# An antibody Fv against a DsrE family protein

An arginine stood at the end of a helix, just ahead of a short loop carrying an aspartate. That was the landmark of our site on the target, a DsrE family protein from the Terrabacteria group. Every structure and binding effect you will meet here was predicted by computation, and none was measured.

The target: MNKNELNVLWTNGDPITSEHFLLLYTINAQKRGWFDQVNIIVWGSPAKLIIENKRIQELVKEAMAIGVNVSGCLHCAQELGVDKELEAMGIKLEYKGIPLTELIKGDHKLITI

The starting Fv: VH: QVQLQQSGAELVRPGTSVKISCKASGYNVDQLRIGWVKQRPGHGLEWIGDIFPPIGDTNYNEKFKGKATLTADTSSSTAYMQLSSLTSEDSAVYFCATHGAGFRYWGQGTTLTVSS VL: DIQMTQSSSSFSVSLGDRTTITCKASEDLDDIVAWFQQKPGNAPRLLISGGSNLATGVPSRFSGSGSGKDYTLSITSLQTEDVATYYCQQRIKLPYTFGGGTKLEIK

Predicted structure:
């Protein structure tokens, strides 16, 4: 695993925090080389936020265009009815229980917003 | 961790097309945006464009629109660049590189020679 | 398009010396600048991102500085393996653009 990799678990559905902290920070961290790779894991209400909020969607697309990896929880996206829309954006959806547990137990940099 | 392997050197005639491949291997390579760079002696490095393979999303340098076409095959983890209507100005070394890792990983380069 | 100018096309330097390579942009880059090393027959190698952030595995004798439109790559205690061509790159907006390159040679 790359030790200069940042993992961000995105659970906060508030558009202000999502835009002005999570997306602002991750975009700059990738652009400026603060980390070799920034990964965002979408879990819960942010899956719906991405589809329903045009500004958040634009920022997610900007992040992906500069190389931020964005993935999400398949189960949550299906329950919220947004799995097809997220996949159409190129967001990989998978069961995240085991991958998240491995991040927590391993020597990884993980923050939750 | 990530390796990019490009197709071999090409010697072609003017007016033809060529397709250069870039095969990615390693962790999570299907989620990496792949960029392409042209290098001619005396002209340095020129960014051509990029592609995000899962959905085929592309960006092009306007200078290369109509010249270069970027595609990808996610099943083989391979990105492609087709160069059309070749002229001597297209003779160069072409590199693929990972956009998503800040251009950290590069292919070995493919030399294209356009000769009459 | 943002023009990136490296004013010197080549330097001749002695082993062990300190040298600097400069890069000037046509617009403010807000430090979103990278530096690459390239040896003949090889692909470019990432040295510096974000103006000053040393890439993993790059020797600490390399450093980057600058702001706004003016950026500098410094190499202290020059070694034989540092003989190469060096390029700056802006990443603030598309199309990404590179400087013309600066070749270091041994006296």
């Amino acid at each position: 695993m790359n030790k200069n990799e940042l993992n961000v678990l995105w659970t906060n559905g508030d558009p202000i925090t999502s835009e002005h902290f999570l997306l602002l920070y991750t975009i700059n961290a990738q652009k400026r080389g603060w980390f070799d790779q920034v990964n965002i894991i979408v879990w819960g209400s942010p899956a719906k936020l991405i589809i329903e909020n045009k500004r958040i969607q634009e920022l997610v697309k900007e992040a992906m265009a500069i190389g931020v990896n964005v993935s999400g929880c398949l189960h949550c996206a299906q329950e919220l009815g947004v799995d097809k829309e997220l996949e159409a954006m190129g967001i990989k959806l998978e069961y995240k229980g085991i991958p998240l547990t491995e991040l927590i137990k391993g020597d990884h940099k993980l923050i939750t917003i | 961790q990530v390796q990019l392997q490009q197709s071999g050197a090409e010697l072609v005639r003017p007016g033809t097309s060529v397709k250069i491949s870039c095969k990615a291997s390693g962790y999570n390579v299907d989620q990496l945006r792949i960029g392409w760079v042209k290098q001619r002696p005396g002209h340095g490095l020129e960014w051509i464009g990029d592609i995000f393979p899962p959905i085929g999303d592309t960006n092009y340098n306007e200078k290369f629109k109509g010249k270069a076409t970027l595609t990808a095959d996610t099943s083989s983890s391979t990105a492609y660049m087709q160069l059309s209507s070749l002229t001597s100005e297209d003779s160069a070394v072409y590199f693929c590189a990972t956009h998503g890792a800040g251009f950290r990983y590069w292919g070995q380069g493919t030399t294209l020679t356009v000769s009459s | 398009d943002i023009q990136m100018t490296q004013s010197s096309s080549s330097f001749s330097v002695s082993l062990g010396d300190r040298t600097t390579i400069t890069c000037k942009a046509s617009e403010d880059l807000d430090d979103i600048v990278a530096w690459f090393q390239q040896k003949p027959g090889n692909a470019p190698r990432l040295l510096i991102s974000g103006g000053s952030n040393l890439a993993t595995g790059v020797p600490s004798r390399f450093s980057g500085s600058g702001s706004g439109k003016d950026y500098t790559l410094s190499i202290t205690s020059l070694q034989t393996e540092d003989v190469a061509t060096y390029y700056c790159q802006q990443r603030i907006k598309l199309p990404y653009t590179f400087g013309g390159g600066t070749k270091l040679e041994i006296k």

Numbering ran sequentially along each chain, without an antibody scheme. The arginine was target R32, approached by light-chain loops, while the heavy chain reached target D36, A65 and K92. Each mutant was built on, and compared with, the best design so far, which I will call the working design.

## Light-chain Y96K

In our model, light-chain Y96K rendered the binder far less sticky toward the target. This CDR-L3 tyrosine had only grazed target I66, yet the lysine mutant could not be placed reliably. So faint a contact did not explain the loss.

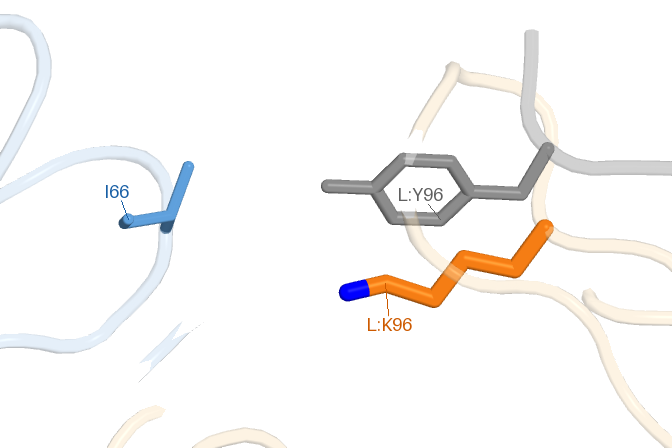
Light-chain Y96K near target I66, with the old side chain gray, the new one orange and target residues blue. These views use one predicted model apiece and draw its polar contacts as dashes; the description keeps to bonds found in a majority of the models.

## Heavy-chain I55L and H99N, light-chain D30Y

Swapped into the working design, heavy-chain I55L and H99N with light-chain D30Y severely impaired predicted binding. Originally, I55 rested against target M89 and G90, H99 brushed target A65 and I66, and D30 formed a salt bridge with target R32. The mutant's pose was uncertain, and no single edit could be blamed.

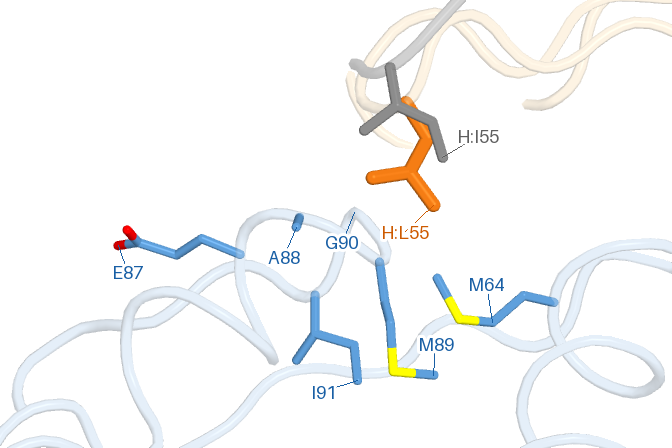
Heavy-chain I55L, laid onto the earlier pose, near target M64, M89 and G90.

## Heavy-chain R33D

Next we modeled heavy-chain R33D, and it appeared to impair binding greatly. The CDR-H1 arginine had lain against target A65 and hydrogen-bonded to its backbone. No dependable pose emerged, perhaps because a short carboxylate cannot donate that bond.

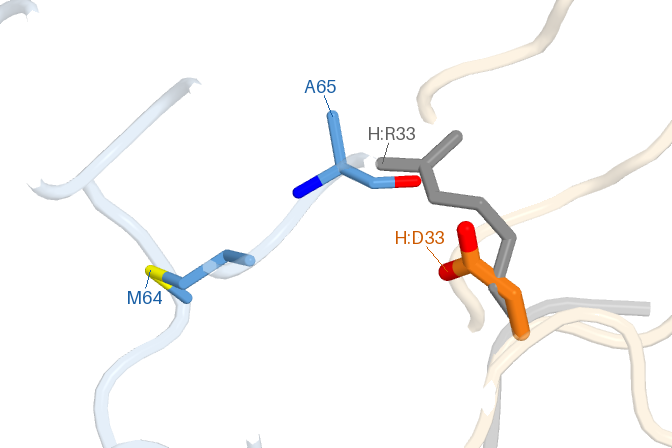
Heavy-chain R33D beside target M64 and A65.

## Heavy-chain I55T, H99K and A101G

For heavy-chain I55T, H99K and A101G together, the computed call was neutral, so the working design stayed. Threonine loosened the contact with target M89 and G90, lysine gained a hydrogen bond to the target A65 backbone, and position 101 still skimmed target D36 and Q37. Loss and gain may have canceled.

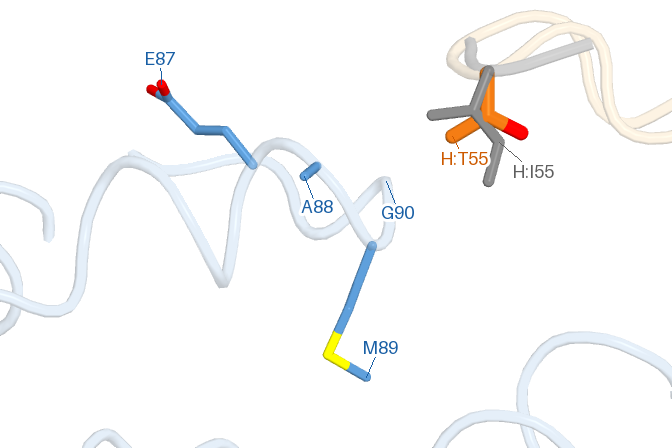
Heavy-chain I55T beside target A88, M89 and G90.

## Light-chain G50E

Light-chain G50E was predicted to leave the binder much less able to bind. The CDR-L2 glycine had shared a backbone-to-backbone hydrogen bond with target R32, and the mutant found no convincing pose. An acid near an arginine sounds attractive, but so close an approach probably left little room for it.

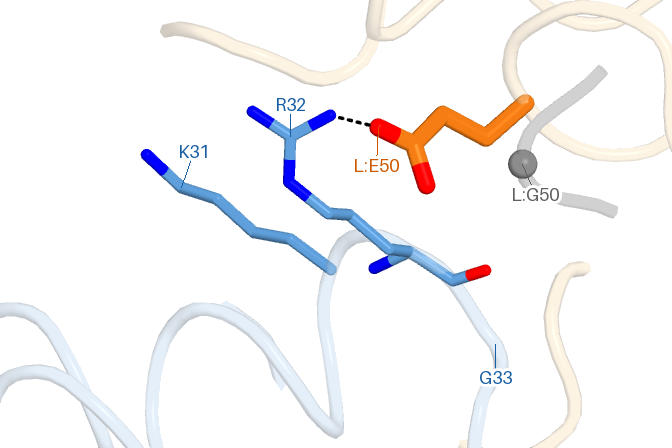
Light-chain G50E beside target K31, R32 and G33.

## Light-chain T56R

Relative to the working design, light-chain T56R did not appreciably alter the modeled association and was not kept. Threonine's hydrogen bonds to target N4 and D36 gave way to a salt bridge with D36, apparently an even trade.

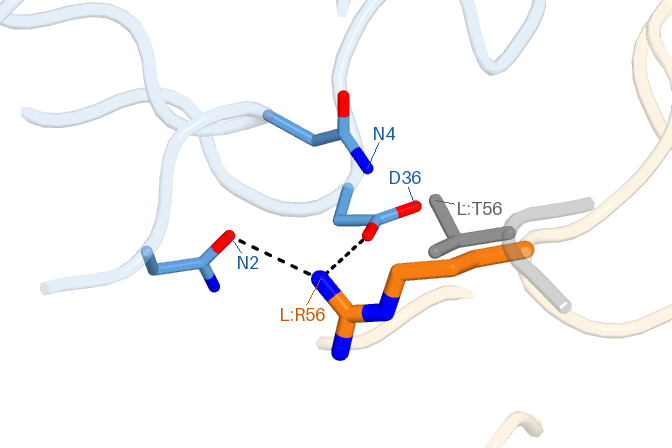
Light-chain T56R near target N4 and D36.

## Light-chain I32E

Light-chain I32E rendered the binder less sticky in the prediction. The CDR-L1 isoleucine had leaned on target R32, and glutamate left the pose in doubt. Arginine and lysine have long hydrocarbon stems, and covering those may have mattered more here than matching charge.

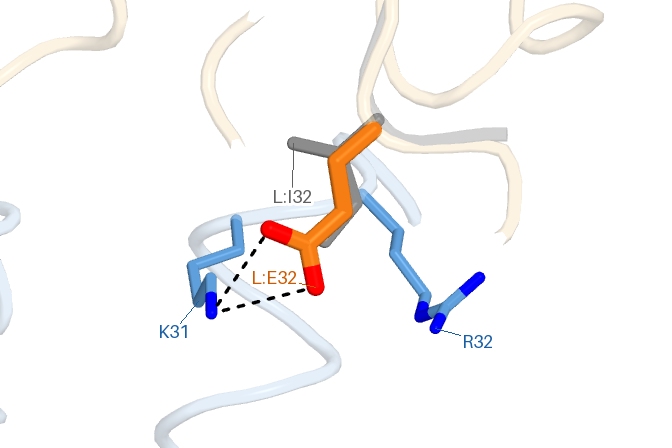
Light-chain I32E beside target K31 and R32.

## Heavy-chain R104L, light-chain D30N and N53G

Introducing heavy-chain R104L with light-chain D30N and N53G sharply impaired computed binding. These edits removed the groups behind R104's salt bridge to target D36, D30's salt bridge to target R32, and N53's hydrogen bond to the R32 backbone. No trustworthy pose remained, and the losses could not be separated.

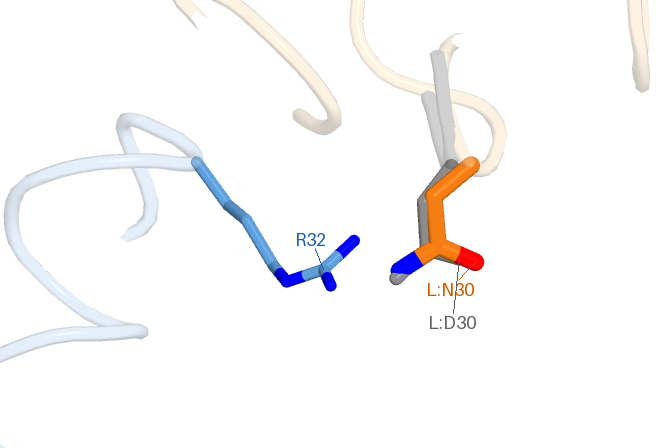
Light-chain D30N, laid onto the earlier pose, beside target R32.

## Light-chain A55R

We then modeled light-chain A55R, which appeared to enhance binding greatly and entered the working design. The CDR-L2 alanine had made no lasting target contact. Arginine lay along target G33, hydrogen-bonded to the backbones of G33 and F35, and formed a salt bridge with D36. Notice the contrast with its neighbor, position 56: this arginine added contacts where there had been none, which likely explained the gain.

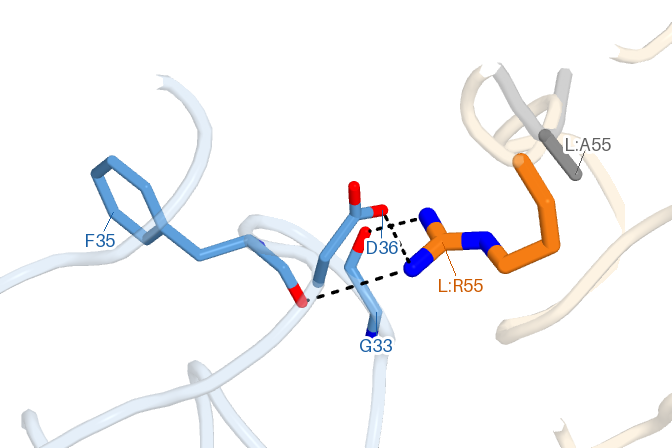
Light-chain A55R with target G33, F35 and D36.

## Light-chain I32L

The predicted verdict on light-chain I32L was favorable, and it was carried forward. In the working design, isoleucine now touched target K31, whereas leucine reached both K31 and R32. Its shape presumably suited those stems better, although heavy-chain R33 stopped resting against target A65.

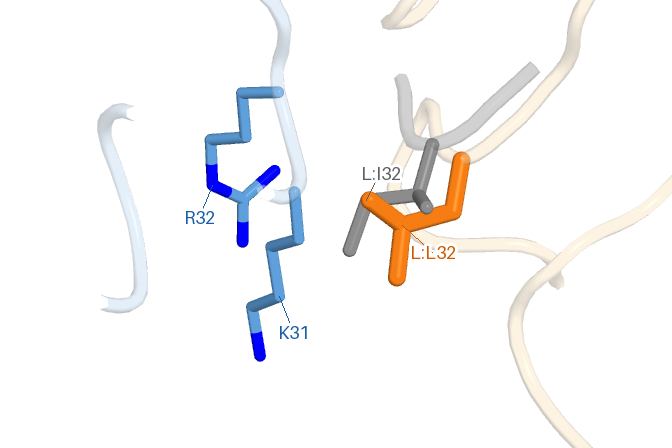
Light-chain I32L beside target K31 and R32.

## Heavy-chain H99L and G100N, light-chain R91Y

Heavy-chain H99L and G100N with light-chain R91Y were expected to leave the binder better able to bind, and all three were kept. In CDR-H3, position 99 remained marginal, while N100 replaced glycine's backbone bond to target Q30 with hydrogen bonds to Q30, Q37 and the D36 backbone. In CDR-L3, where arginine had lacked a stable partner, Y91 pressed against target K31 and hydrogen-bonded to its backbone. The credit belonged to the set.

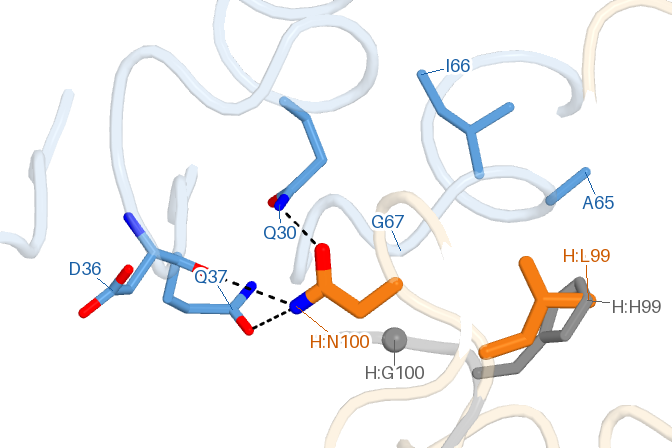
Heavy-chain G100N and H99L near target Q30, D36, Q37 and A65.

## Light-chain D30N

Against the new working design, light-chain D30N left the predicted association about the same and was not adopted. The salt bridge to target R32 vanished, but the hydrogen bond from the binder's backbone survived. At least in this background, the charge seemed dispensable.

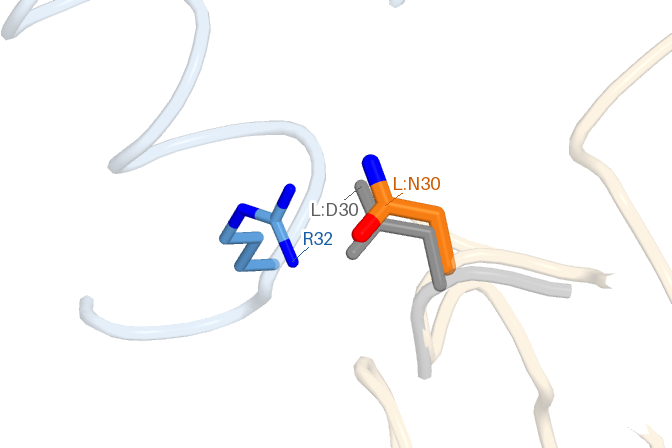
Light-chain D30N beside target R32.

## Light-chain S49R, N53E and Y91G

Light-chain S49R, N53E and Y91G rendered the modeled binder far less sticky. Framework position 49, once barely involved, now met target G33 and bonded to the Q30 backbone. But E53 lost the bond to the target R32 backbone, and G91 abandoned target K31. Heavy-chain N100 and light-chain R55 also lost hydrogen bonds, suggesting that the disturbance had spread.

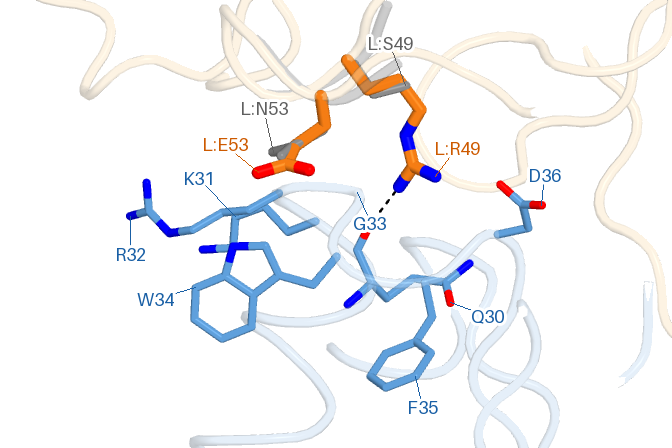
Light-chain S49R and N53E along target Q30 through D36.

## Heavy-chain L99M

Swapped in alone, heavy-chain L99M hardly altered predicted binding, so leucine stayed. Leucine had brushed target A65 and G67, and methionine brushed only G67. Neither seemed to contribute much directly.

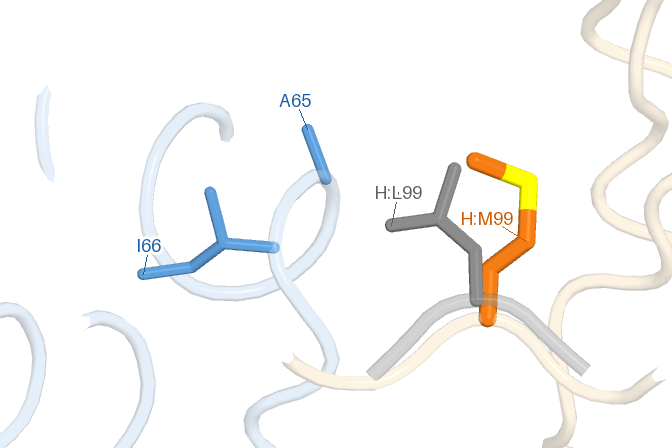
Heavy-chain L99M near target A65 and I66.

## Heavy-chain N28V

Heavy-chain N28V appeared, when modeled, to leave binding essentially unaffected and was set aside. In CDR-H1, a hydrogen bond to target N69 became a packing contact, and heavy-chain Q31 shifted from target K92 to N69. This spot apparently accepted either chemistry.

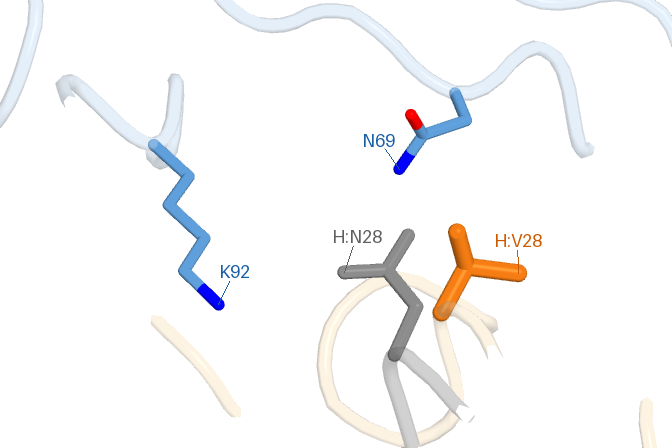
Heavy-chain N28V near target N69 and K92.

## Light-chain D30Q, D31G and L32W

For light-chain D30Q, D31G and L32W, the computed call was strongly unfavorable. Q30 lost both of aspartate's bonds to target R32, position 31 stayed peripheral, and W32 contacted target K31 and R32, where leucine by then held only K31. Heavy-chain R104 gained a bond to the target D36 backbone, but light-chain N53 and R55 lost contacts with target G33. Tryptophan's bulk might have shifted the loops, though it was never tried alone.

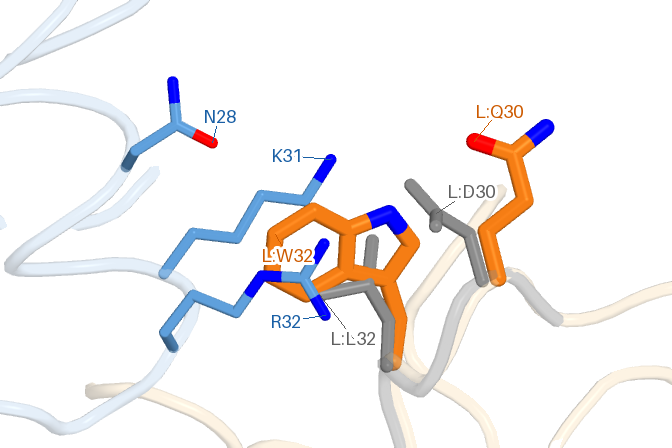
Light-chain L32W and D30Q near target N28, K31 and R32.

## Light-chain N53L

Light-chain N53L was predicted to leave the binder less able to bind. Leucine kept the contact with target G33 and added W34, but could not hydrogen-bond to the R32 backbone. Light-chain R55 also let go of G33, and heavy-chain N100 of target Q37. The asparagine probably helped hold that network together.

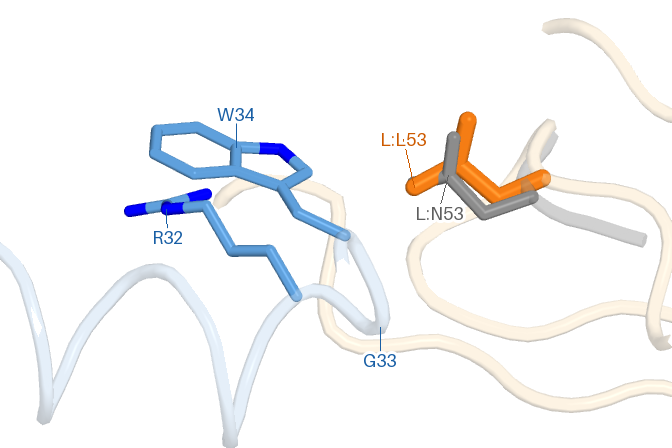
Light-chain N53L beside target R32, G33 and W34.

## What the target asked of a binder

The best design carried heavy-chain H99L and G100N with light-chain I32L, A55R and R91Y. Its interface was modeled with confidence, and its predicted binding far exceeded that of the start.

Its sequence: VH: QVQLQQSGAELVRPGTSVKISCKASGYNVDQLRIGWVKQRPGHGLEWIGDIFPPIGDTNYNEKFKGKATLTADTSSSTAYMQLSSLTSEDSAVYFCATLNAGFRYWGQGTTLTVSS VL: DIQMTQSSSSFSVSLGDRTTITCKASEDLDDLVAWFQQKPGNAPRLLISGGSNLRTGVPSRFSGSGSGKDYTLSITSLQTEDVATYYCQQYIKLPYTFGGGTKLEIK

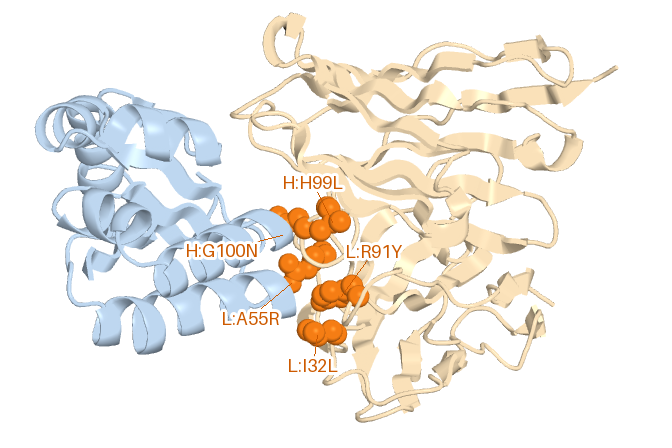
The final complex, with the target pale blue, the binder pale orange and side chains that differ from the start as orange spheres.

The predictions favored a binder that gripped target Q30 through Q37, especially the exposed backbone. On the light chain, that meant arginine at 55, a hydrogen-bond donor such as asparagine at 53, glycine at 50 and a medium hydrophobic residue at 32, preferably leucine. Light-chain Y91 and heavy-chain N100 added well-placed hydrogen bonds, though they were favored only as part of a set. Heavy-chain R104 paired with target D36, while heavy-chain F52 and I55 covered target M64, M89 and G90.

The predictions tolerated asparagine at light-chain 30, arginine at light-chain 56, valine at heavy-chain 28 and methionine at heavy-chain 99. They argued against acids at light-chain 32 and 50 or heavy-chain 33, lysine at light-chain 96, and trading the hydrogen bond at light-chain 53 for hydrophobic contact.